# Shaping a nanobody against a single-stranded DNA-binding protein

The target is a single-stranded DNA-binding protein from Planococcaceae.

Target sequence: MNQVGIVGRLTKDPVTRVMNEGRVHTSFIVAISRNYKNQKGDVETDFVLCSTWGRPAHNVSKYCRKGSLVAVTGRLQSRHYDKDDGTRIYVTEVQGDQIRFLDKKKAAEEETARKQQEPQSEEDFDFQPPGTEQVNV

Starting nanobody, numbered sequentially like the target: EVQLVESGGGLVQPGGSLRLSCAASGFDYIPLLESWVRQAPGKGLEWVSYIDGIRDSTNYADSVKGRFTISRDNSKNTLYLQMNSLRAEDTASYYCARDYFGPDGRTVWGQGTLVTVSS

All structures here are computed, and each swap's effect is inferred from the predicted interface rather than measured.

## The CDR3 loop

Problem: What does D104W do in the binder's CDR3?

Solution: The modelled interface deteriorates. Asp104 forms a salt bridge with the target's Arg17, while the mutant cannot be placed reliably on the target. Trading a small, complementary charge for a bulky neutral ring is a likely cause.

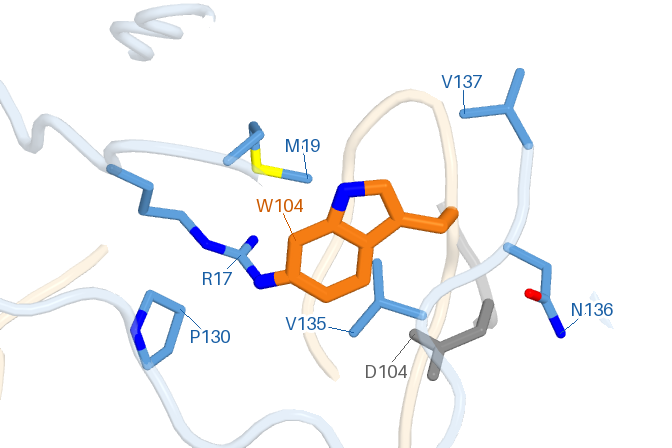
D104W near the target's Arg17 and Met19, with the old side chain gray, the new one orange and target residues blue. Dashes in these pictures mark polar contacts in a single prediction; only those that persist from model to model count as bonds in the text.

Problem: How does G102R fare in the same loop?

Solution: It is predicted to be deleterious. The backbone of Gly102 hydrogen-bonds to the target's Arg79, and with arginine the binder's placement becomes uncertain. A long, positive side chain may be crowded and repelled here.

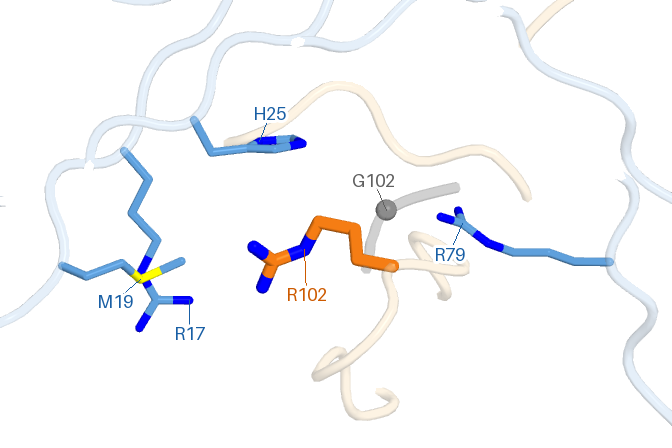
G102R with the target's Arg17, Met19, His25 and Arg79.

Problem: What about T107D, toward the end of CDR3?

Solution: This mutant makes the modelled interface deteriorate. Thr107 only grazes the target's Tyr81 and Lys83. An acid near a lysine sounds attractive, yet no dependable pose emerges, and such faint contacts do not explain why.

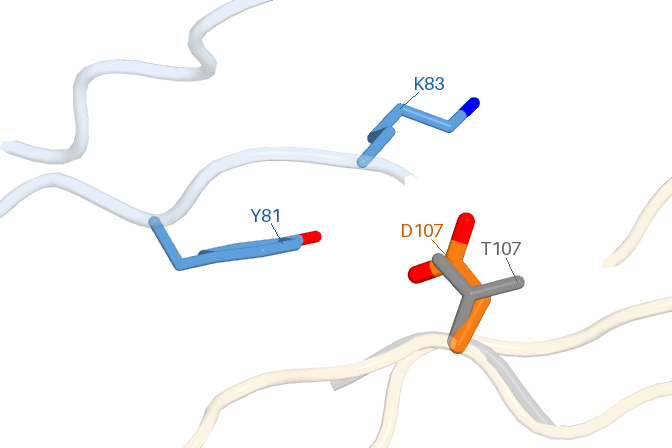
T107D laid onto the earlier pose, beside the target's Tyr81 and Lys83.

## Side chains across the three loops

Problem: What happens with I54L in the binder's CDR2?

Solution: The swap is predicted to be deleterious. Ile54 rests against the target's hydrophobic Ile29, Phe47 and Leu49, whereas the mutant has no clear placement. Leucine is similarly greasy but branches farther from the backbone, so shape probably matters.

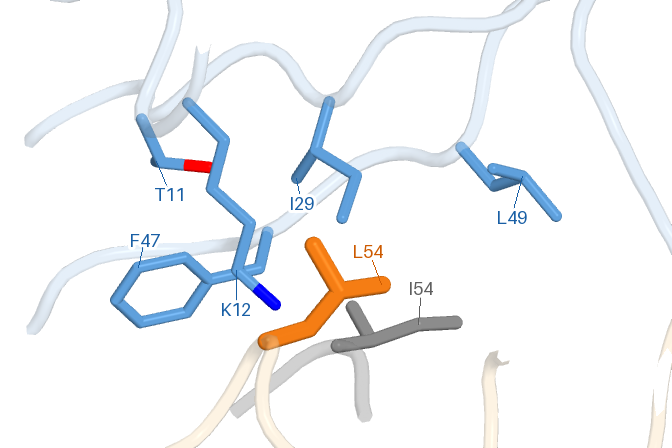
I54L laid onto the earlier pose, with the target's Ile29, Phe47 and Leu49.

Problem: How do I30Q in CDR1 and D99Y in CDR3 perform together?

Solution: The modelled interface deteriorates with this pair. Ile30 lies against the target's Val15, Ser27, Phe28 and Ile29, and Asp99 forms a salt bridge with its Lys83. The mutant's pose is unreliable. Polar glutamine may suit that largely hydrophobic patch poorly, but neither swap can be blamed individually.

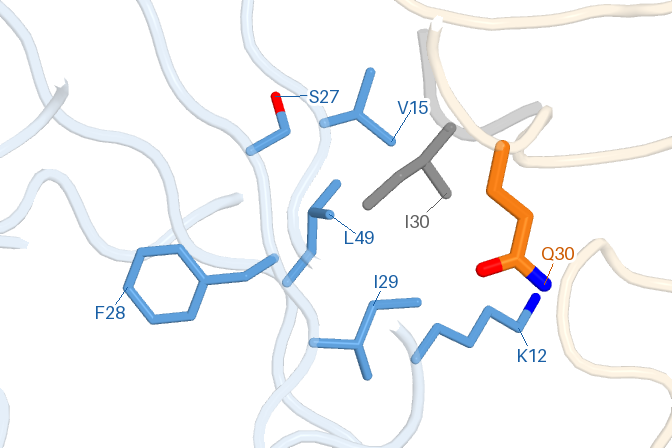
I30Q laid onto the earlier pose, with the target's Val15, Ser27, Phe28 and Ile29.

Problem: What follows from D56G in CDR2?

Solution: The predicted effect is deleterious. Asp56 pairs with the positive charge of Lys12, in a target loop. Glycine removes that salt bridge and adds backbone flexibility, either of which could explain why the complex is no longer modelled with confidence.

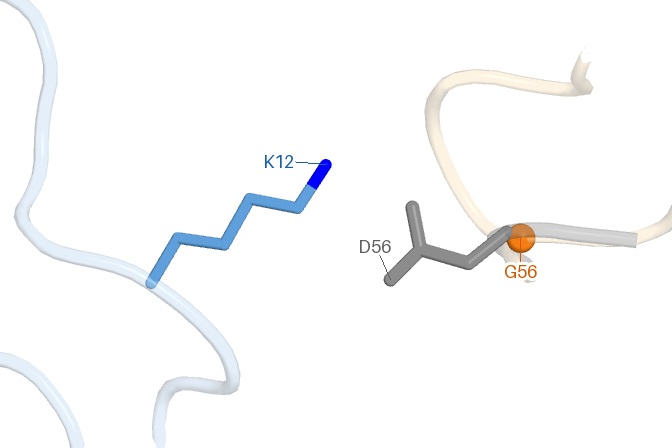
D56G laid onto the earlier pose, next to the target's Lys12.

Problem: How does the binder's CDR3 respond to P103N?

Solution: Its modelled interface deteriorates. Pro103 nestles against the target's Met19, His25 and Trp53, while the asparagine mutant finds no convincing position. Proline offers a nonpolar ring and a restrained backbone, and asparagine supplies neither.

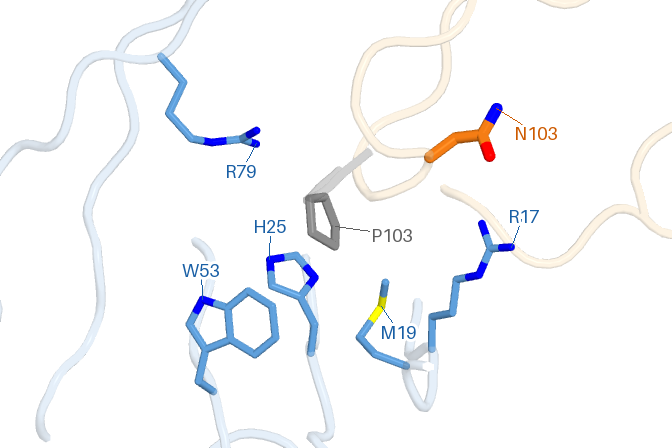
P103N laid onto the earlier pose, among the target's Met19, His25 and Trp53.

Problem: What is the effect of F27S in CDR1?

Solution: Serine is predicted to be deleterious here. Phe27 leans on the target's Arg17, and aromatic rings make good partners for arginine's flat, charged tip. Serine probably offers too little surface, and the mutant's pose is left in doubt.

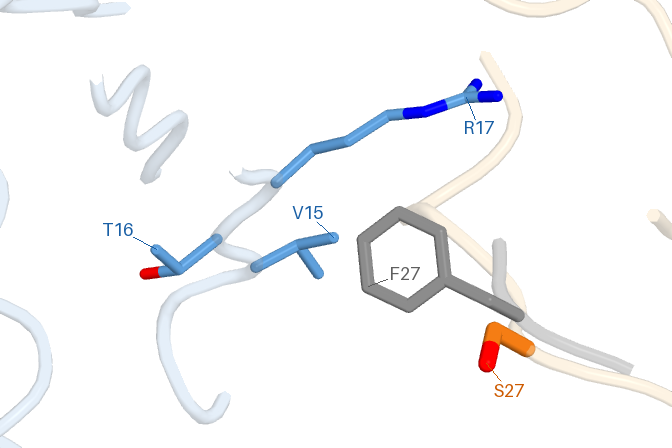
F27S laid onto the earlier pose, near the target's Val15, Thr16 and Arg17.

## CDR1 and CDR2 beside the target's Val15 and Lys12

Problem: What do D28L and I30M do together in CDR1?

Solution: On this working design, the modelled interface deteriorates. Asp28 just brushes the target's Val15, while Ile30 covers Val15, Ser27, Phe28 and Ile29. Both replacements are hydrophobic, yet the mutant has no trustworthy pose. The contacts offer no clear reason.

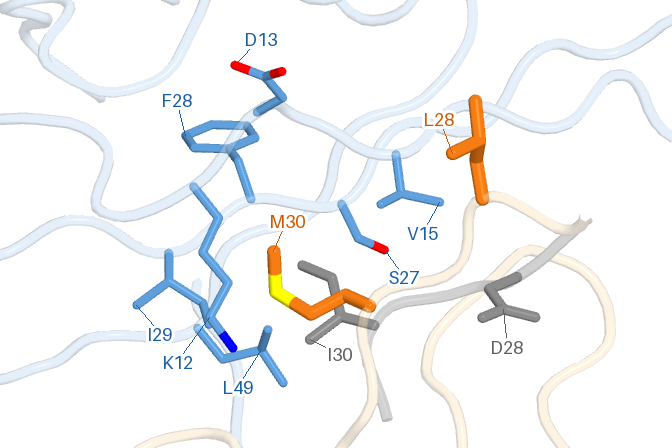
D28L and I30M laid onto the earlier pose, with the target's Val15, Ser27, Phe28 and Ile29.

Problem: What does G53A bring to CDR2?

Solution: The added methyl group is predicted to be deleterious. Gly53 hydrogen-bonds through its backbone to the target's Lys12, and with alanine the binder's position is uncertain. The loop may need glycine's small size or its unusual backbone angles. The working design is still the starting sequence.

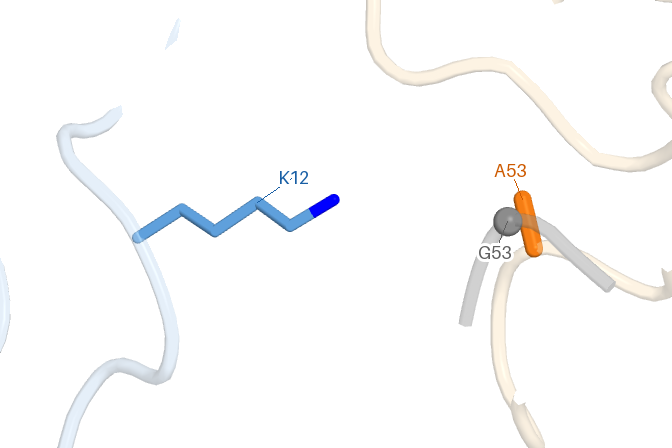
G53A beside the target's Lys12.

## The base of CDR3 and the CDR1 loop

Problem: How does D99L fare at the base of CDR3?

Solution: The modelled interface improves, and this mutant becomes the working design. Asp99's salt bridge with the target's Lys83 gives way to Leu99 packing against the target's Tyr81, and the pose shifts. The binder's Gly102 moves its backbone hydrogen bond from Arg79 to Tyr81. Its framework residue Trp109 gains contact with the target's Asp84, while its Phe101 leaves the target's Val91.

Leucine against an aromatic ring plausibly supports this new arrangement. Tyrosine at position 99 appears only alongside I30Q, so its own effect remains unknown.

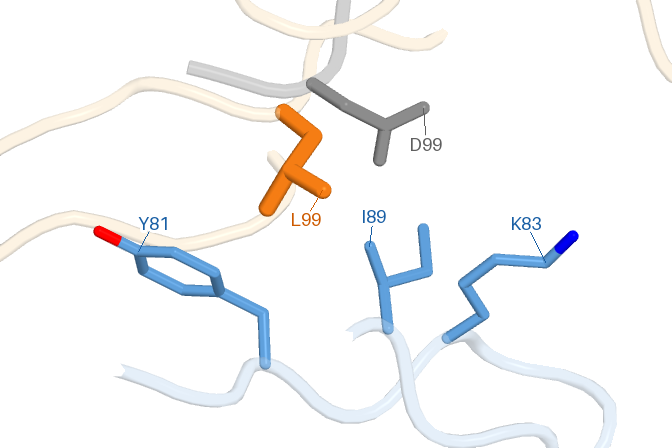
D99L with the target's Tyr81, Lys83 and Ile89.

Problem: With Leu99 in place, what do D28L and I30M do in CDR1?

Solution: The pair is now predicted to be beneficial, and both swaps join the working design. In the shifted pose, Asp28 touches the target's Arg17 and forms a salt bridge with it. Leu28 gives this up and lies against the target's Val15, while Met30 keeps isoleucine's partners: Val15, Ser27, Phe28 and Ile29.

Neither swap can take the credit alone. Since the same pair is deleterious without D99L, these hydrophobic side chains probably depend on the shifted pose to fit.

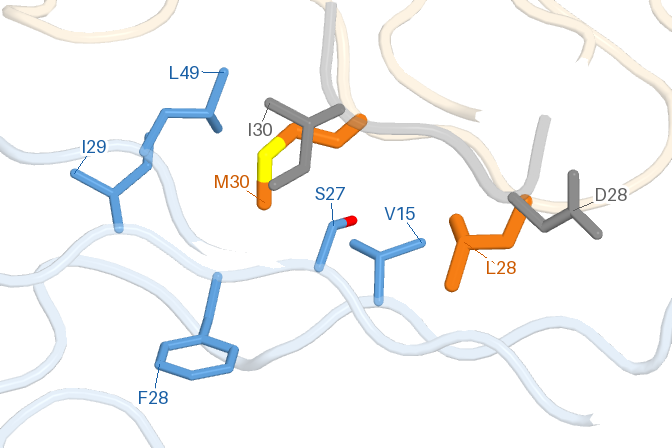
D28L and I30M, with the old binder laid onto the new pose, near the target's Val15, Ser27, Phe28 and Ile29.

## Within the loops

Problem: What does P103T do to the working design's CDR3?

Solution: The modelled interface deteriorates sharply. Pro103 still sits against the target's Met19, His25 and Trp53, and threonine leaves the complex without a credible pose. Taken with P103N, this suggests that small polar residues cannot replace proline's rigid, nonpolar ring.

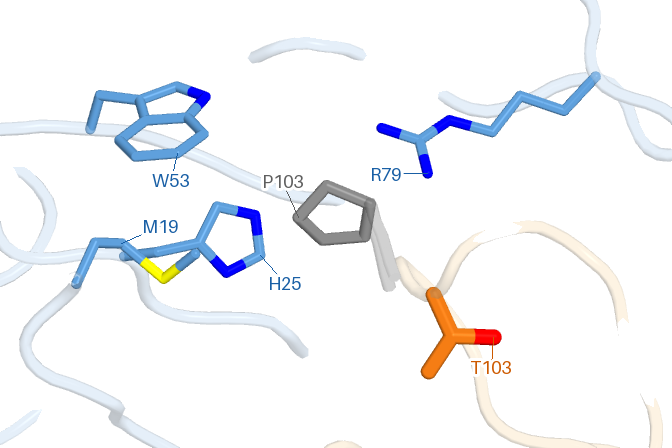
P103T with the target's Met19, His25, Trp53 and Arg79.

Problem: How does L32F play out in CDR1?

Solution: It is predicted to be strongly deleterious. Leu32, which meets the target's Val91 in the starting design, now contacts its Tyr81. Phenylalanine could in principle stack with tyrosine, but the mutant cannot be positioned with confidence. The larger ring may simply lack room.

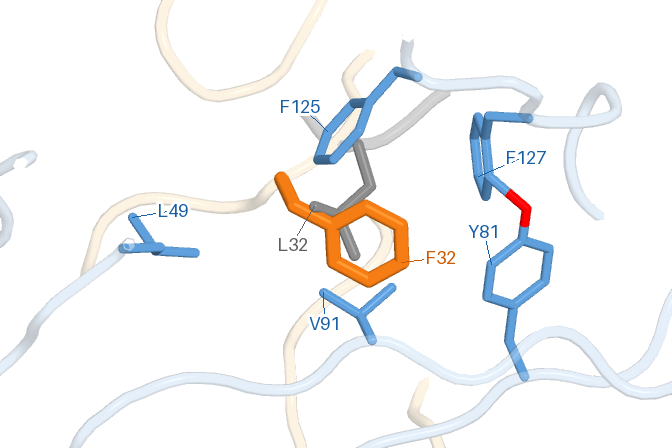
L32F near the target's Leu49, Tyr81 and Val91.

Problem: What comes of R55Y in CDR2?

Solution: The result is a large deterioration of the modelled interface. Arg55 lies against the target's Phe47, whereas the tyrosine mutant has no settled placement. Arginine's flexible chain and positive tip may suit that ring better than a stiff aromatic side chain does.

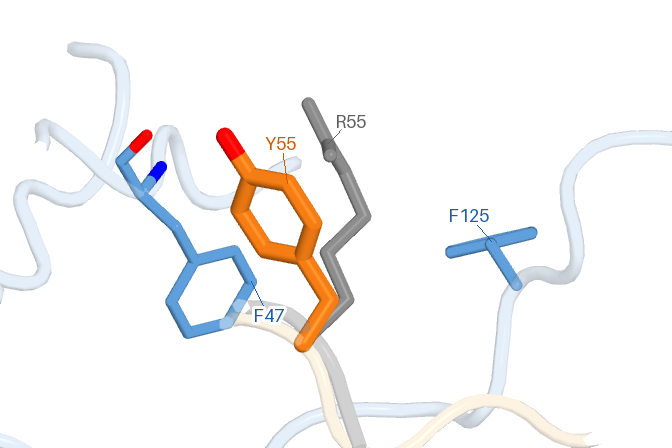
R55Y laid onto the earlier pose, with the target's Phe47 and Phe125.

Problem: What is the effect of Y29F in CDR1?

Solution: The modelled interface improves, so the swap is kept. Tyr29 rests on the target's Arg17, while Phe29, lacking the hydroxyl, only skims its Val15. New contacts appear elsewhere: the binder's Leu33 meets the target's Lys83, and its Ser35 hydrogen-bonds to the target's Asp84. The benefit may therefore be indirect, through a small adjustment of the loop.

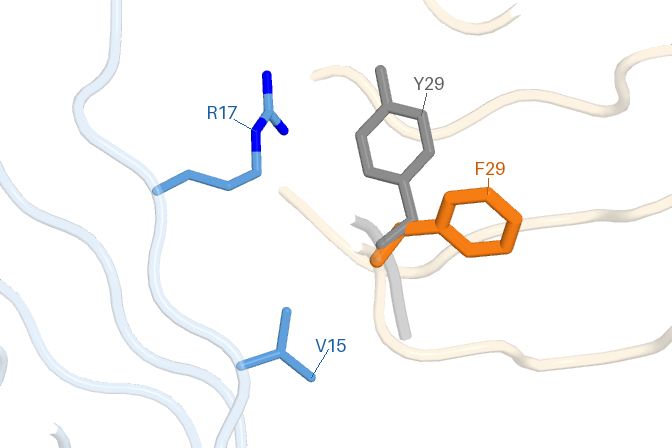
Y29F beside the target's Val15 and Arg17.

## The whole interface

The best design carries D28L, Y29F, I30M and D99L. Its interface is predicted with confidence and is much improved over the start, though real binding remains untested.

Final sequence: EVQLVESGGGLVQPGGSLRLSCAASGFLFMPLLESWVRQAPGKGLEWVSYIDGIRDSTNYADSVKGRFTISRDNSKNTLYLQMNSLRAEDTASYYCARLYFGPDGRTVWGQGTLVTVSS

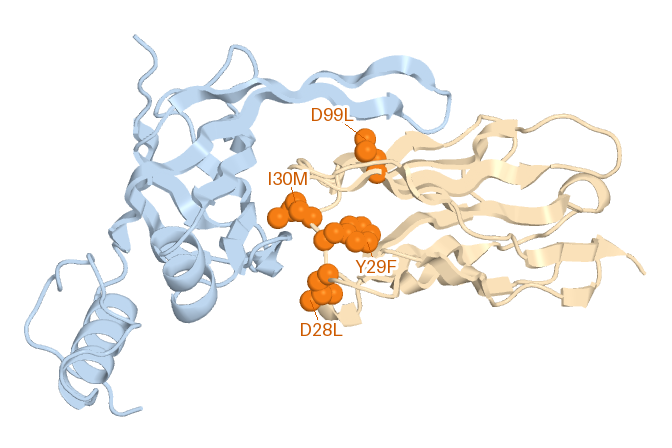
The final complex, with the target pale blue, the binder pale orange and side chains that differ from the start as orange spheres.

The predictions favor a binder that gathers around the target's Tyr81, with leucines at positions 32 and 99 and a backbone hydrogen bond from Gly102. Nearby, the binder's Ser35, Thr107 and Trp109 meet the target's Asp84, and its Leu33 meets Lys83. The binder's Phe101 spans the target's Ser27, Leu49, Ser51, Tyr81 and Glu93, although no swap tests it.

Elsewhere, they favor closely fitted side chains: Pro103 against the target's Met19, His25 and Trp53, Ile54 and Arg55 against its Phe47, and Phe27 against its Arg17. With Leu99 present, they prefer a hydrophobic CDR1 run of Leu28, Phe29 and Met30, with methionine covering the target's Val15 and the strand from Ser27 to Ile29. Acids at binder positions 56 and 104 complement the target's Lys12 and Arg17, while the salt bridges from positions 28 and 99 are expendable.

The predictions argue against adding side chains at the binder's Gly53 and Gly102, placing aromatic rings at 32, 55 or 104, putting small polar residues at 27 or 103, or introducing an acid at 107. Most of these preferences come from one substitution in one setting, and a shift in pose can change what fits.